# A nanobody against a DUF2769 protein

The binder covers a patch of short helices and loops on a DUF2769 domain-containing protein from Methanomicrobiales. This surface mixes cysteines, prolines and glycines with charged side chains. Every structure and outcome described here comes from computation, so each is plausible but untested by experiment.

Target sequence: MDRFETFMTGFRSLGHGARAESLADLEPECCCPECPTYNDCTEGAGERLYCLVGRSFGCVTEDLGCVCPGCAVHRELDLQYRDYCLKGPEAARRYERSLP

Starting nanobody (VHH): QVQLVESGGGLVQPGGSLRLSCAASGFTFSKYSMSWVRQAPGEGFEWVSSIFPDGGTADGDSAKGRFTTSRDDAKNTLYLQMSNLQPEDTGVYYCATRNEKRYSWRSRSWGQGTQVTVSS

Computed backbone of the complex, before any changes:
């Protein structure tokens, strides 16, 4: 079980408030605001941590590059993908990979 | 006041190498991510690479496998080692960083750029 699986097992057991705190603890390490794909819309909406919370709701419309491979959250949680803001979160991507 | 000064550009033949430098001042260099961005003649800006305070890097598609980004926090200097240069790498190369206040892309400070020309 890798660090993402360990994290998600704990995370899914939390109530809504504790989940929000867990995400808030990760936000300082999130590199999304440094990404060339990040824009005025995503900043205004406060979008962060697409890798955990899911793709952008309308703000991200094109891929201008991806910094996820260099992100501390990506490294700390053993994340396996990129372009989460466009393609969805780690958990969904792992689920899709496991389907026959 | 944030100041970024790029240097190391020049004329090089295809397949050649160059090392670009970006001297930074006016902010706590070690706390901020740094990026290389380039602009070819008549084109928009293209993100080349970024390096984070912890040393993690991310590369754009055009840079992957050929360019190495590094930083020396003691010297407040960002570097781009370019190898196997091709004519399509021609352009003005800029370094960029955010000021201390914001995560916003629009708040980035940019240098004046250094010209890289790859031509036989």
């Amino acid at each position: 079980m890798d660090r993402f699986e360990t994290f998600m097992t704990g995370f899914r057991s939390l109530g809504h408030g504790a989940r929000a705190e867990s995400l808030a603890d990760l936000e300082p390490e999130c590199c999304c605001p440094e990404c060339p794909t990040y824009n005025d819309c995503t900043e205004g909406a406060g979008e962060r941590l697409y890798c955990l919370v899911g793709r952008s709701f309308g703000c991200v419309t094109e891929d201008l590059g991806c910094v996820c491979p260099g992100c501390a959250v990506h490294r700390e949680l053993d994340l396996q993908y990129r372009d989460y803001c466009l393609k969805g979160p780690e958990a969904a991507r792992r689920y899709e990979r496991s389907l026959p | 006041q944030v100041q970024l000064v790029e240097s190391g550009g020049g004329l090089v033949q295809p397949g050649g190498s160059l090392r670009l430098s970006c001297a930074a001042s006016g902010f706590t260099f070690s706390k901020y991510s740094m990026s290389w961005v380039r602009q070819a003649p008549g084109e928009g800006f293209e993100w080349v690479s970024s390096i984070f305070p912890d040393g993690g890097t991310a590369d754009g598609d055009s840079a992957k496998g050929r360019f190495t980004t590094s930083r020396d926090d003691a010297k407040n200097t960002l570097y781009l080692q370019m190898s196997n240069l091709q004519p399509e790498d021609t352009g003005v190369y800029y370094c960029a960083t955010r000021n201390e206040k914001r995560y916003s892309w629009r708040s980035r400070s940019w240098g004046q750029g250094t010209q890289v020309t790859v031509s036989s």

Residues are numbered sequentially along each chain, not by an antibody scheme. Each step makes several binder mutations together in the working design, the best so far, so no single mutation can take the credit or blame.

## CDR2 and its neighbouring loops

Binder Phe52 lies against target Cys31, Glu34, Val67 and Gly70, Ser104 grazes target Asp40, and Arg108 hydrogen-bonds to Glu34's backbone. Would F52D, S104L and R108T weaken predicted binding?

Yes, greatly. The variant cannot be placed reliably, so its contacts are unknown. An aspartate probably suits neither the nonpolar patch nor the nearby glutamate.

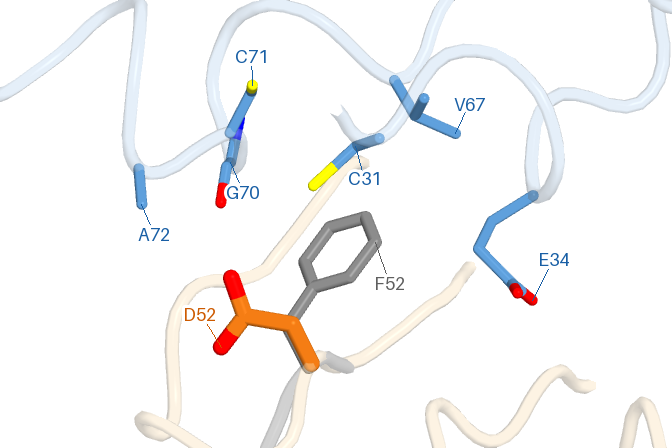
F52D is overlaid on the earlier pose near target Cys31, Glu34, Val67 and Gly70, with old side chains gray, new ones orange and target residues blue. Throughout, dashed lines are the polar contacts of just the one model drawn; the text follows the consensus of the predictions, so the two can differ.

Binder Arg98 forms a salt bridge with target Glu34, Tyr103 rests on target Pro33, and Ser107 has no steady partner. Do R98P, Y103R and S107F improve predicted binding?

Yes, it goes up, and this becomes the working design. Arg103 takes over the bridge to Glu34 while its backbone bonds to target Glu43. Pro98 leans on Glu34, and Phe107 brushes Asp40. Position 103 may be the better place for a positive charge on this acidic surface.

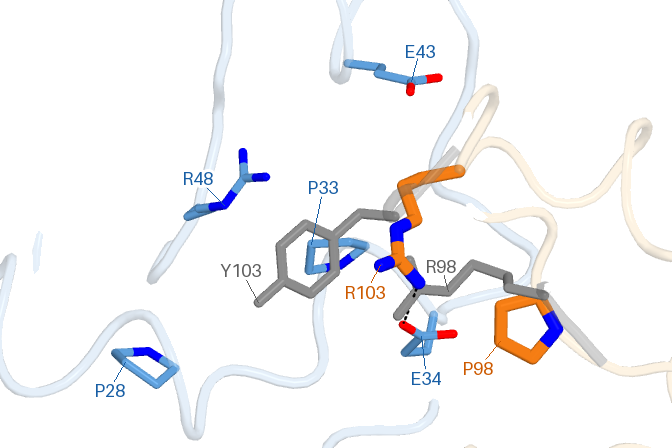
Y103R and R98P are shown with target Pro33, Glu34 and Glu43.

Binder Ser50 skims target Val67, Phe52 covers the patch beside it, and Asp54 pairs with target Arg75. Is the variant with S50T, F52Y and D54R predicted to be an improvement?

No, it is a long way backward, with no dependable placement. Arginine at 54 would face another positive charge, a likely source of repulsion.

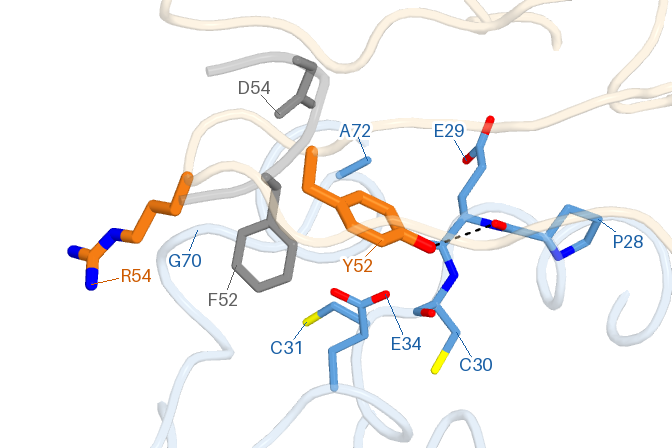
F52Y and D54R are shown with target Cys31, Glu34 and Gly70.

## Around target Glu34 and Val67

Binder Ser33 hydrogen-bonds to target Glu34, Pro98 rests against it, and Phe107 grazes Asp40. Would S33K, P98E and F107Y lower the expected affinity?

Yes, sharply, and the binding position becomes uncertain. Lysine may be too long for the serine's place, and Glu98 would put acid next to acid.

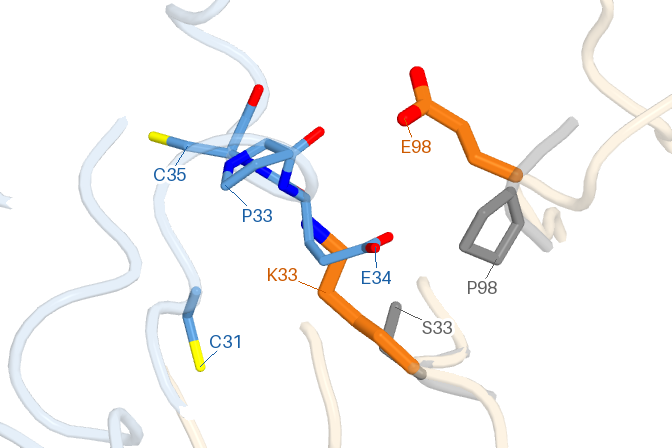
S33K and P98E are overlaid on the earlier pose near target Pro33 and Glu34.

Binder Ser33 bonds to target Glu34, Ser50 just reaches Val67, and Arg106 has no steady contact. Do S33Y, S50P and R106Q help modelled binding?

No, it is much worse, and no trustworthy arrangement emerges. Tyrosine could crowd Glu34, while proline could distort the binder's strand at position 50.

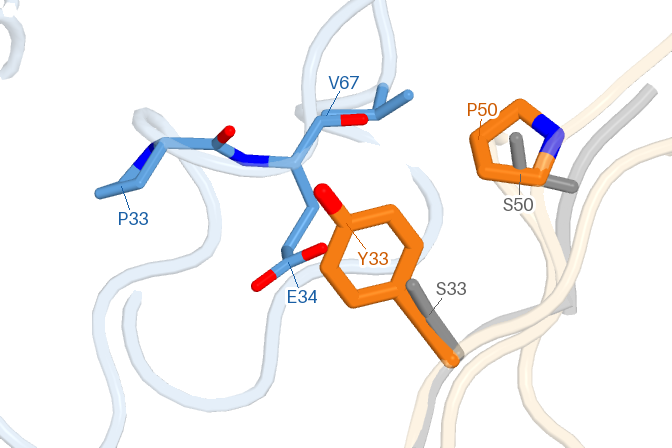
S33Y and S50P are overlaid on the earlier pose near target Glu34 and Val67.

Binder Phe52 and Ala58 both touch target Val67, while Phe107 brushes Asp40. Are F52L, A58Y and F107N expected to improve on the working design?

No, they are a large setback, leaving the placement in doubt. Leucine lacks the ring's broad face, and tyrosine may not fit where alanine sat.

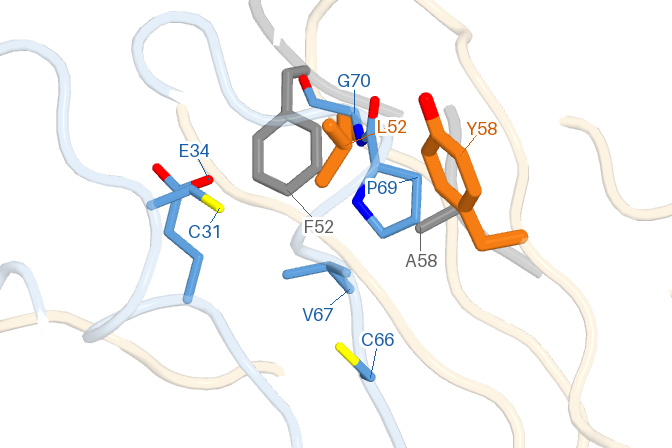
A58Y and F52L are shown with target Cys31, Glu34, Val67 and Gly70.

## Around target Gly70

Binder Tyr32 has no steady partner, Thr57 shares a backbone hydrogen bond with target Gly70, and Asn or Lys at 101 would lie near target Glu43, which the present Lys101 grazes. Would Y32S, T57I and K101N weaken predicted binding?

No, they strengthen it, and all are carried forward. Ser32 stays off the target, Asn101 still grazes Glu43, and Ile57 gives up the backbone bond, only skimming Pro69 and Gly70. These contacts do not explain the gain. The effect may be indirect, since binder Ser104 now presses against target Asp40 and Arg106 forms a salt bridge with it.

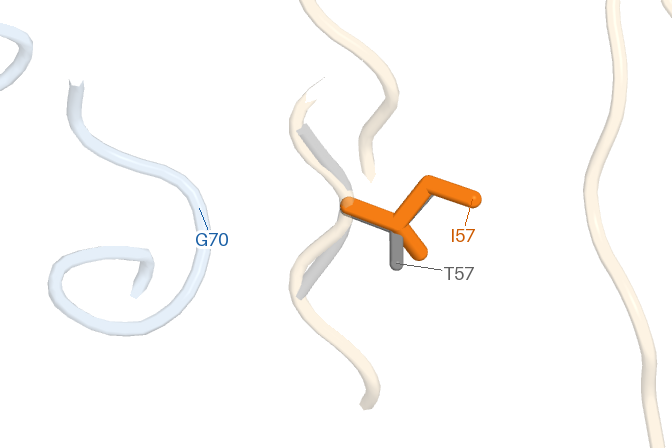
T57I is shown beside target Gly70.

Binder Phe52 covers its patch, and Ile57 skims target Pro69 and Gly70. Arg103 touches target Pro33, bridges to Glu34 and bonds to Glu43. Do F52L, I57V and R103S raise predicted affinity?

No, it falls steeply. Val57 behaves like isoleucine, but Leu52 no longer reaches Glu34 and Ser103 merely brushes Glu43. Binder Ser33 gains contacts with Glu34, apparently too little to make up for the lost ring and charge.

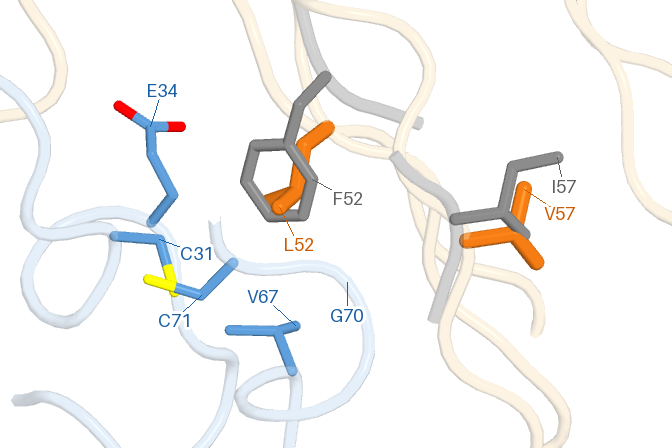
F52L and I57V are shown with target Cys31, Glu34, Val67 and Gly70.

## CDR3 and the acidic face

Binder Ser104 nestles against target Asn39 and Asp40, hydrogen-bonding to Asp40 and Glu43. Arg106 bridges to Asp40, which Phe107 grazes. Are S104F, R106K and F107I a predicted improvement?

No, they are far worse. Lys106 keeps the bridge, but Phe104 lies against Glu34 instead, Ile107 loses touch, and Arg103 loses its contacts. A bulky residue at 104 probably disturbs how the loop sits.

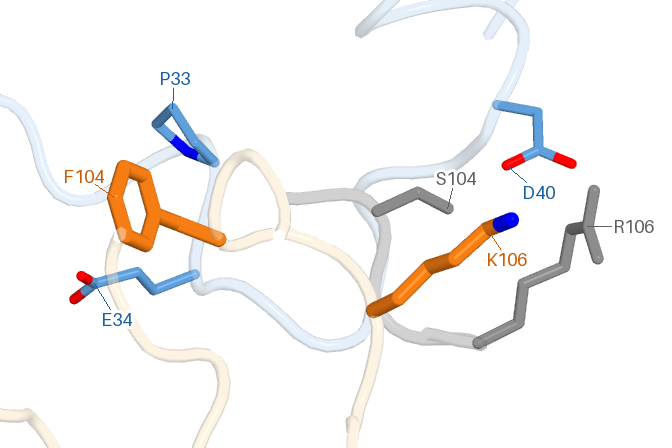
S104F and R106K are shown near target Pro33, Glu34 and Asp40, with the old binder overlaid on the new pose.

Binder Asp54 pairs with target Arg75, while Arg103 and Ser104 engage Glu34, Asp40 and Glu43. Would D54L, R103E and S104R reduce modelled binding?

Yes, severely. The binder shifts, Leu54 only grazes Arg75, and neither Glu103 nor Arg104 finds a steady partner. Arg106 also loses its bridge. A negative charge at 103 is likely repelled by the target's acids.

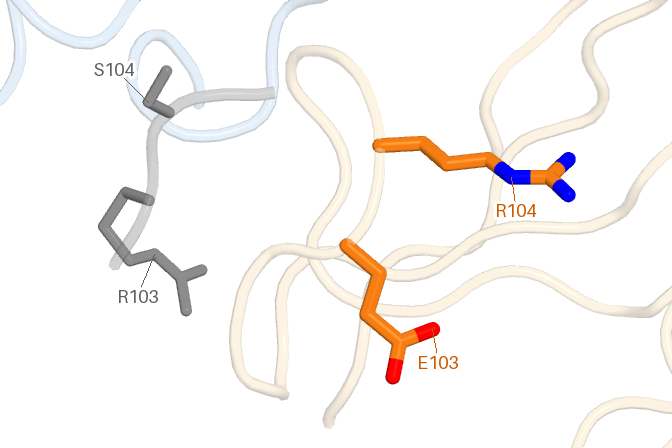
S104R and R103E are shown with the old binder overlaid on the new pose, and no target residue is near enough to draw.

Binder Arg103 and Arg108 both bridge to target Glu34, and Ser104 bonds to Asp40 and Glu43. Do R103K, S104R and R108A improve predicted binding?

No, it declines. Lys103 touches Glu34 without a salt bridge, and Ala108 makes no steady contact. Arg104 does pair with Glu43, but that seems a poor trade for the serine's hydrogen bonds and the bridges to Glu34.

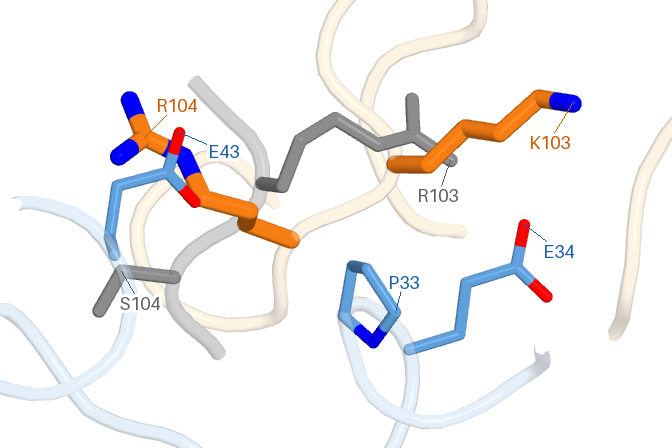
S104R and R103K are shown near target Glu34 and Glu43, with the old binder overlaid on the new pose.

Binder Asp54 pairs with target Arg75, Pro98 now only brushes Glu34, and Arg108 holds Glu34's side chain and backbone. Are D54A, P98K and R108N computed to be an advance?

No, they are a setback. Lys98 bonds to target Pro33's backbone and touches Glu34, but Ala54 and Asn108 form no bridges, and Arg103 loses its contacts. The lost charge pairs probably outweigh the new bond.

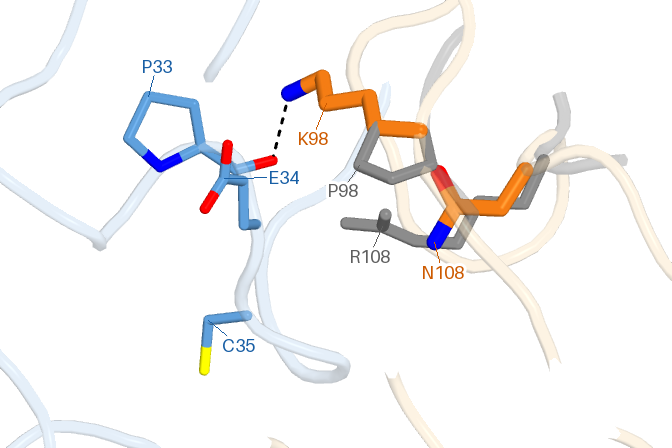
P98K and R108N are shown with target Pro33, Glu34 and Cys35.

Binder Asn101 grazes target Glu43, and Arg106 bridges to Asp40. Trp105 rests on target Cys35 and Pro36 and bonds to the backbone of Glu34 and Cys35. Would N101E, W105F and R106G weaken predicted binding?

Yes, greatly. Glu101 and Gly106 have no steady partners, and Phe105 lies against target Leu64 instead. Phenylalanine lacks tryptophan's hydrogen-bonding ring nitrogen, and the loop also becomes less positive, both plausible costs here.

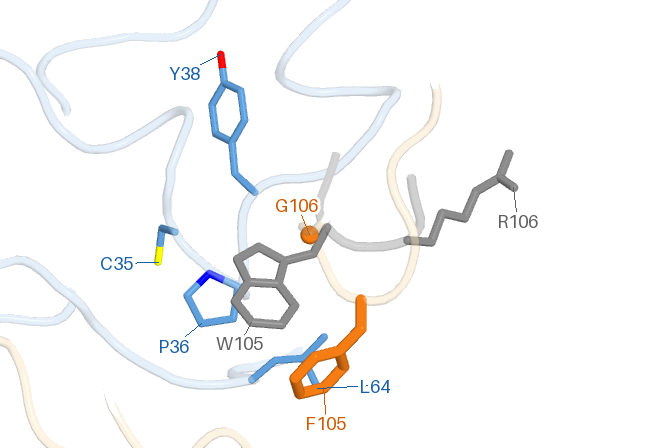
W105F and R106G are shown near target Cys35, Pro36 and Leu64, with the old binder overlaid on the new pose.

## CDR2 and CDR3 together

Binder Ile57 skims target Pro69 and Gly70, Ser104 bonds to Asp40 and Glu43, and Phe107 brushes Asp40. Do I57T, S104G and F107S help expected binding?

No, it drops. Thr57 makes the same light contact, Ser107 has none, and Gly104 only grazes Glu43. Arg106 loses its bridge too, suggesting that the serine's hydroxyl helps hold the loop against Asp40.

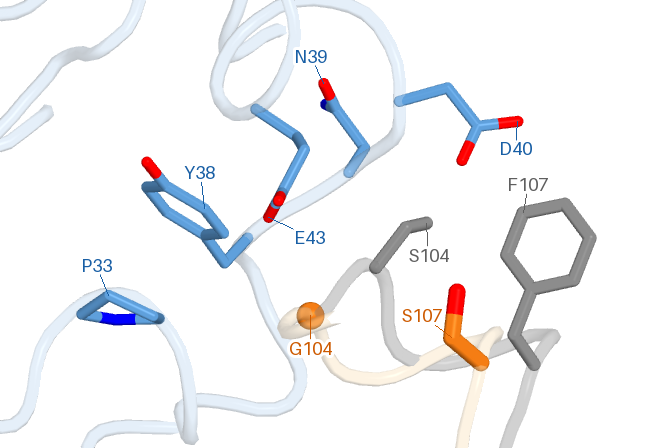
S104G and F107S are shown with target Asn39, Asp40 and Glu43.

Binder Ser33 bonds to target Glu34, Ile57 skims Gly70, and Arg102 bridges to Asp40 and Glu43. Are S33T, I57L and R102G predicted to be an improvement?

No, they move backward. Leu57 regains the backbone bond to Gly70, but Thr33 touches Glu34 without a hydrogen bond and Gly102 has no steady contact. Ser104's hold on Asp40 also weakens, perhaps because Arg102 helped anchor the loop.

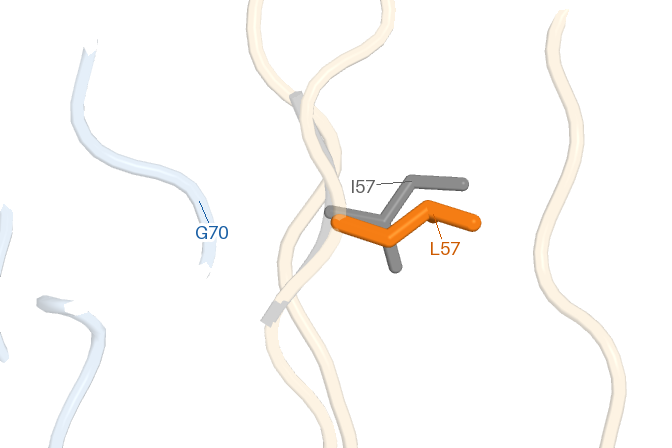
I57L is shown beside target Gly70.

Binder Ala58 rests on target Val67, while Pro98 grazes Glu34 and Phe107 grazes Asp40. Would A58G, P98S and F107I lower predicted affinity?

Yes, by a wide margin. Gly58 only skims Val67 and its neighbours, Ser98 still grazes Glu34, and Ile107 loses touch. Although Ile57 gains the bond to Gly70, Arg103 loses its links to Glu34 and Glu43. Glycine and the loss of proline may leave the loops too flexible.

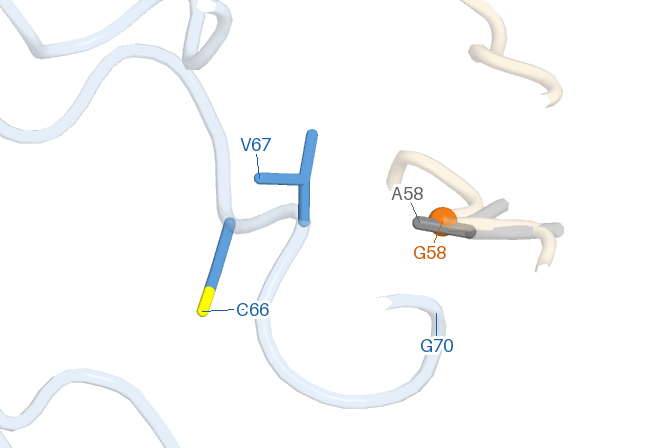
A58G is shown with target Cys66, Val67 and Gly70.

## What this target wants

The best design carries Y32S, T57I, R98P, K101N, Y103R and S107F. It is predicted to bind far better than the start, with moderate confidence in the interface.

Final sequence: QVQLVESGGGLVQPGGSLRLSCAASGFTFSKSSMSWVRQAPGEGFEWVSSIFPDGGIADGDSAKGRFTTSRDDAKNTLYLQMSNLQPEDTGVYYCATPNENRRSWRFRSWGQGTQVTVSS

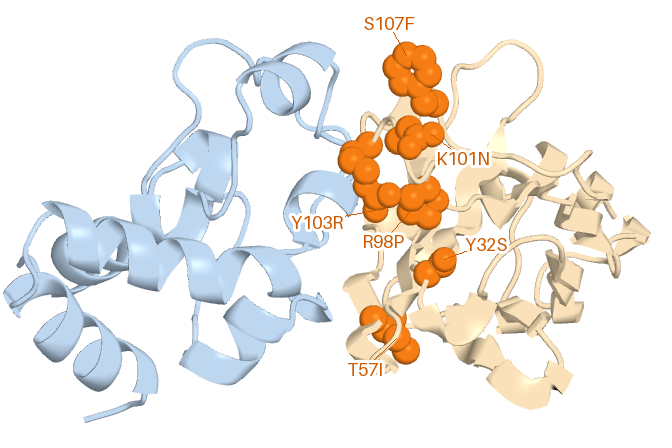
The final complex shows the target in pale blue and the binder in pale orange, with side chains that differ from the start as orange spheres.

The predictions favor a positive CDR3 against target Glu34, Asp40 and Glu43, with arginines at binder positions 102, 103, 106 and 108. Among them they favor a small hydrogen-bonding serine at 104, and tryptophan at 105 over target Cys35 and Pro36. Binder Ser33 adds a hydrogen bond to Glu34.

Around target Val67, they favor nonpolar cover from binder Phe52, a compact Ala58 and framework Trp47, which was never varied. Binder Asp54 complements target Arg75.

Variants that add acids to CDR3, remove its arginines, enlarge positions 33 or 104, or replace Phe52 all fare worse in the predictions, though always alongside other mutations. A new contact appears to be worth little if it unseats CDR3 from the acidic face.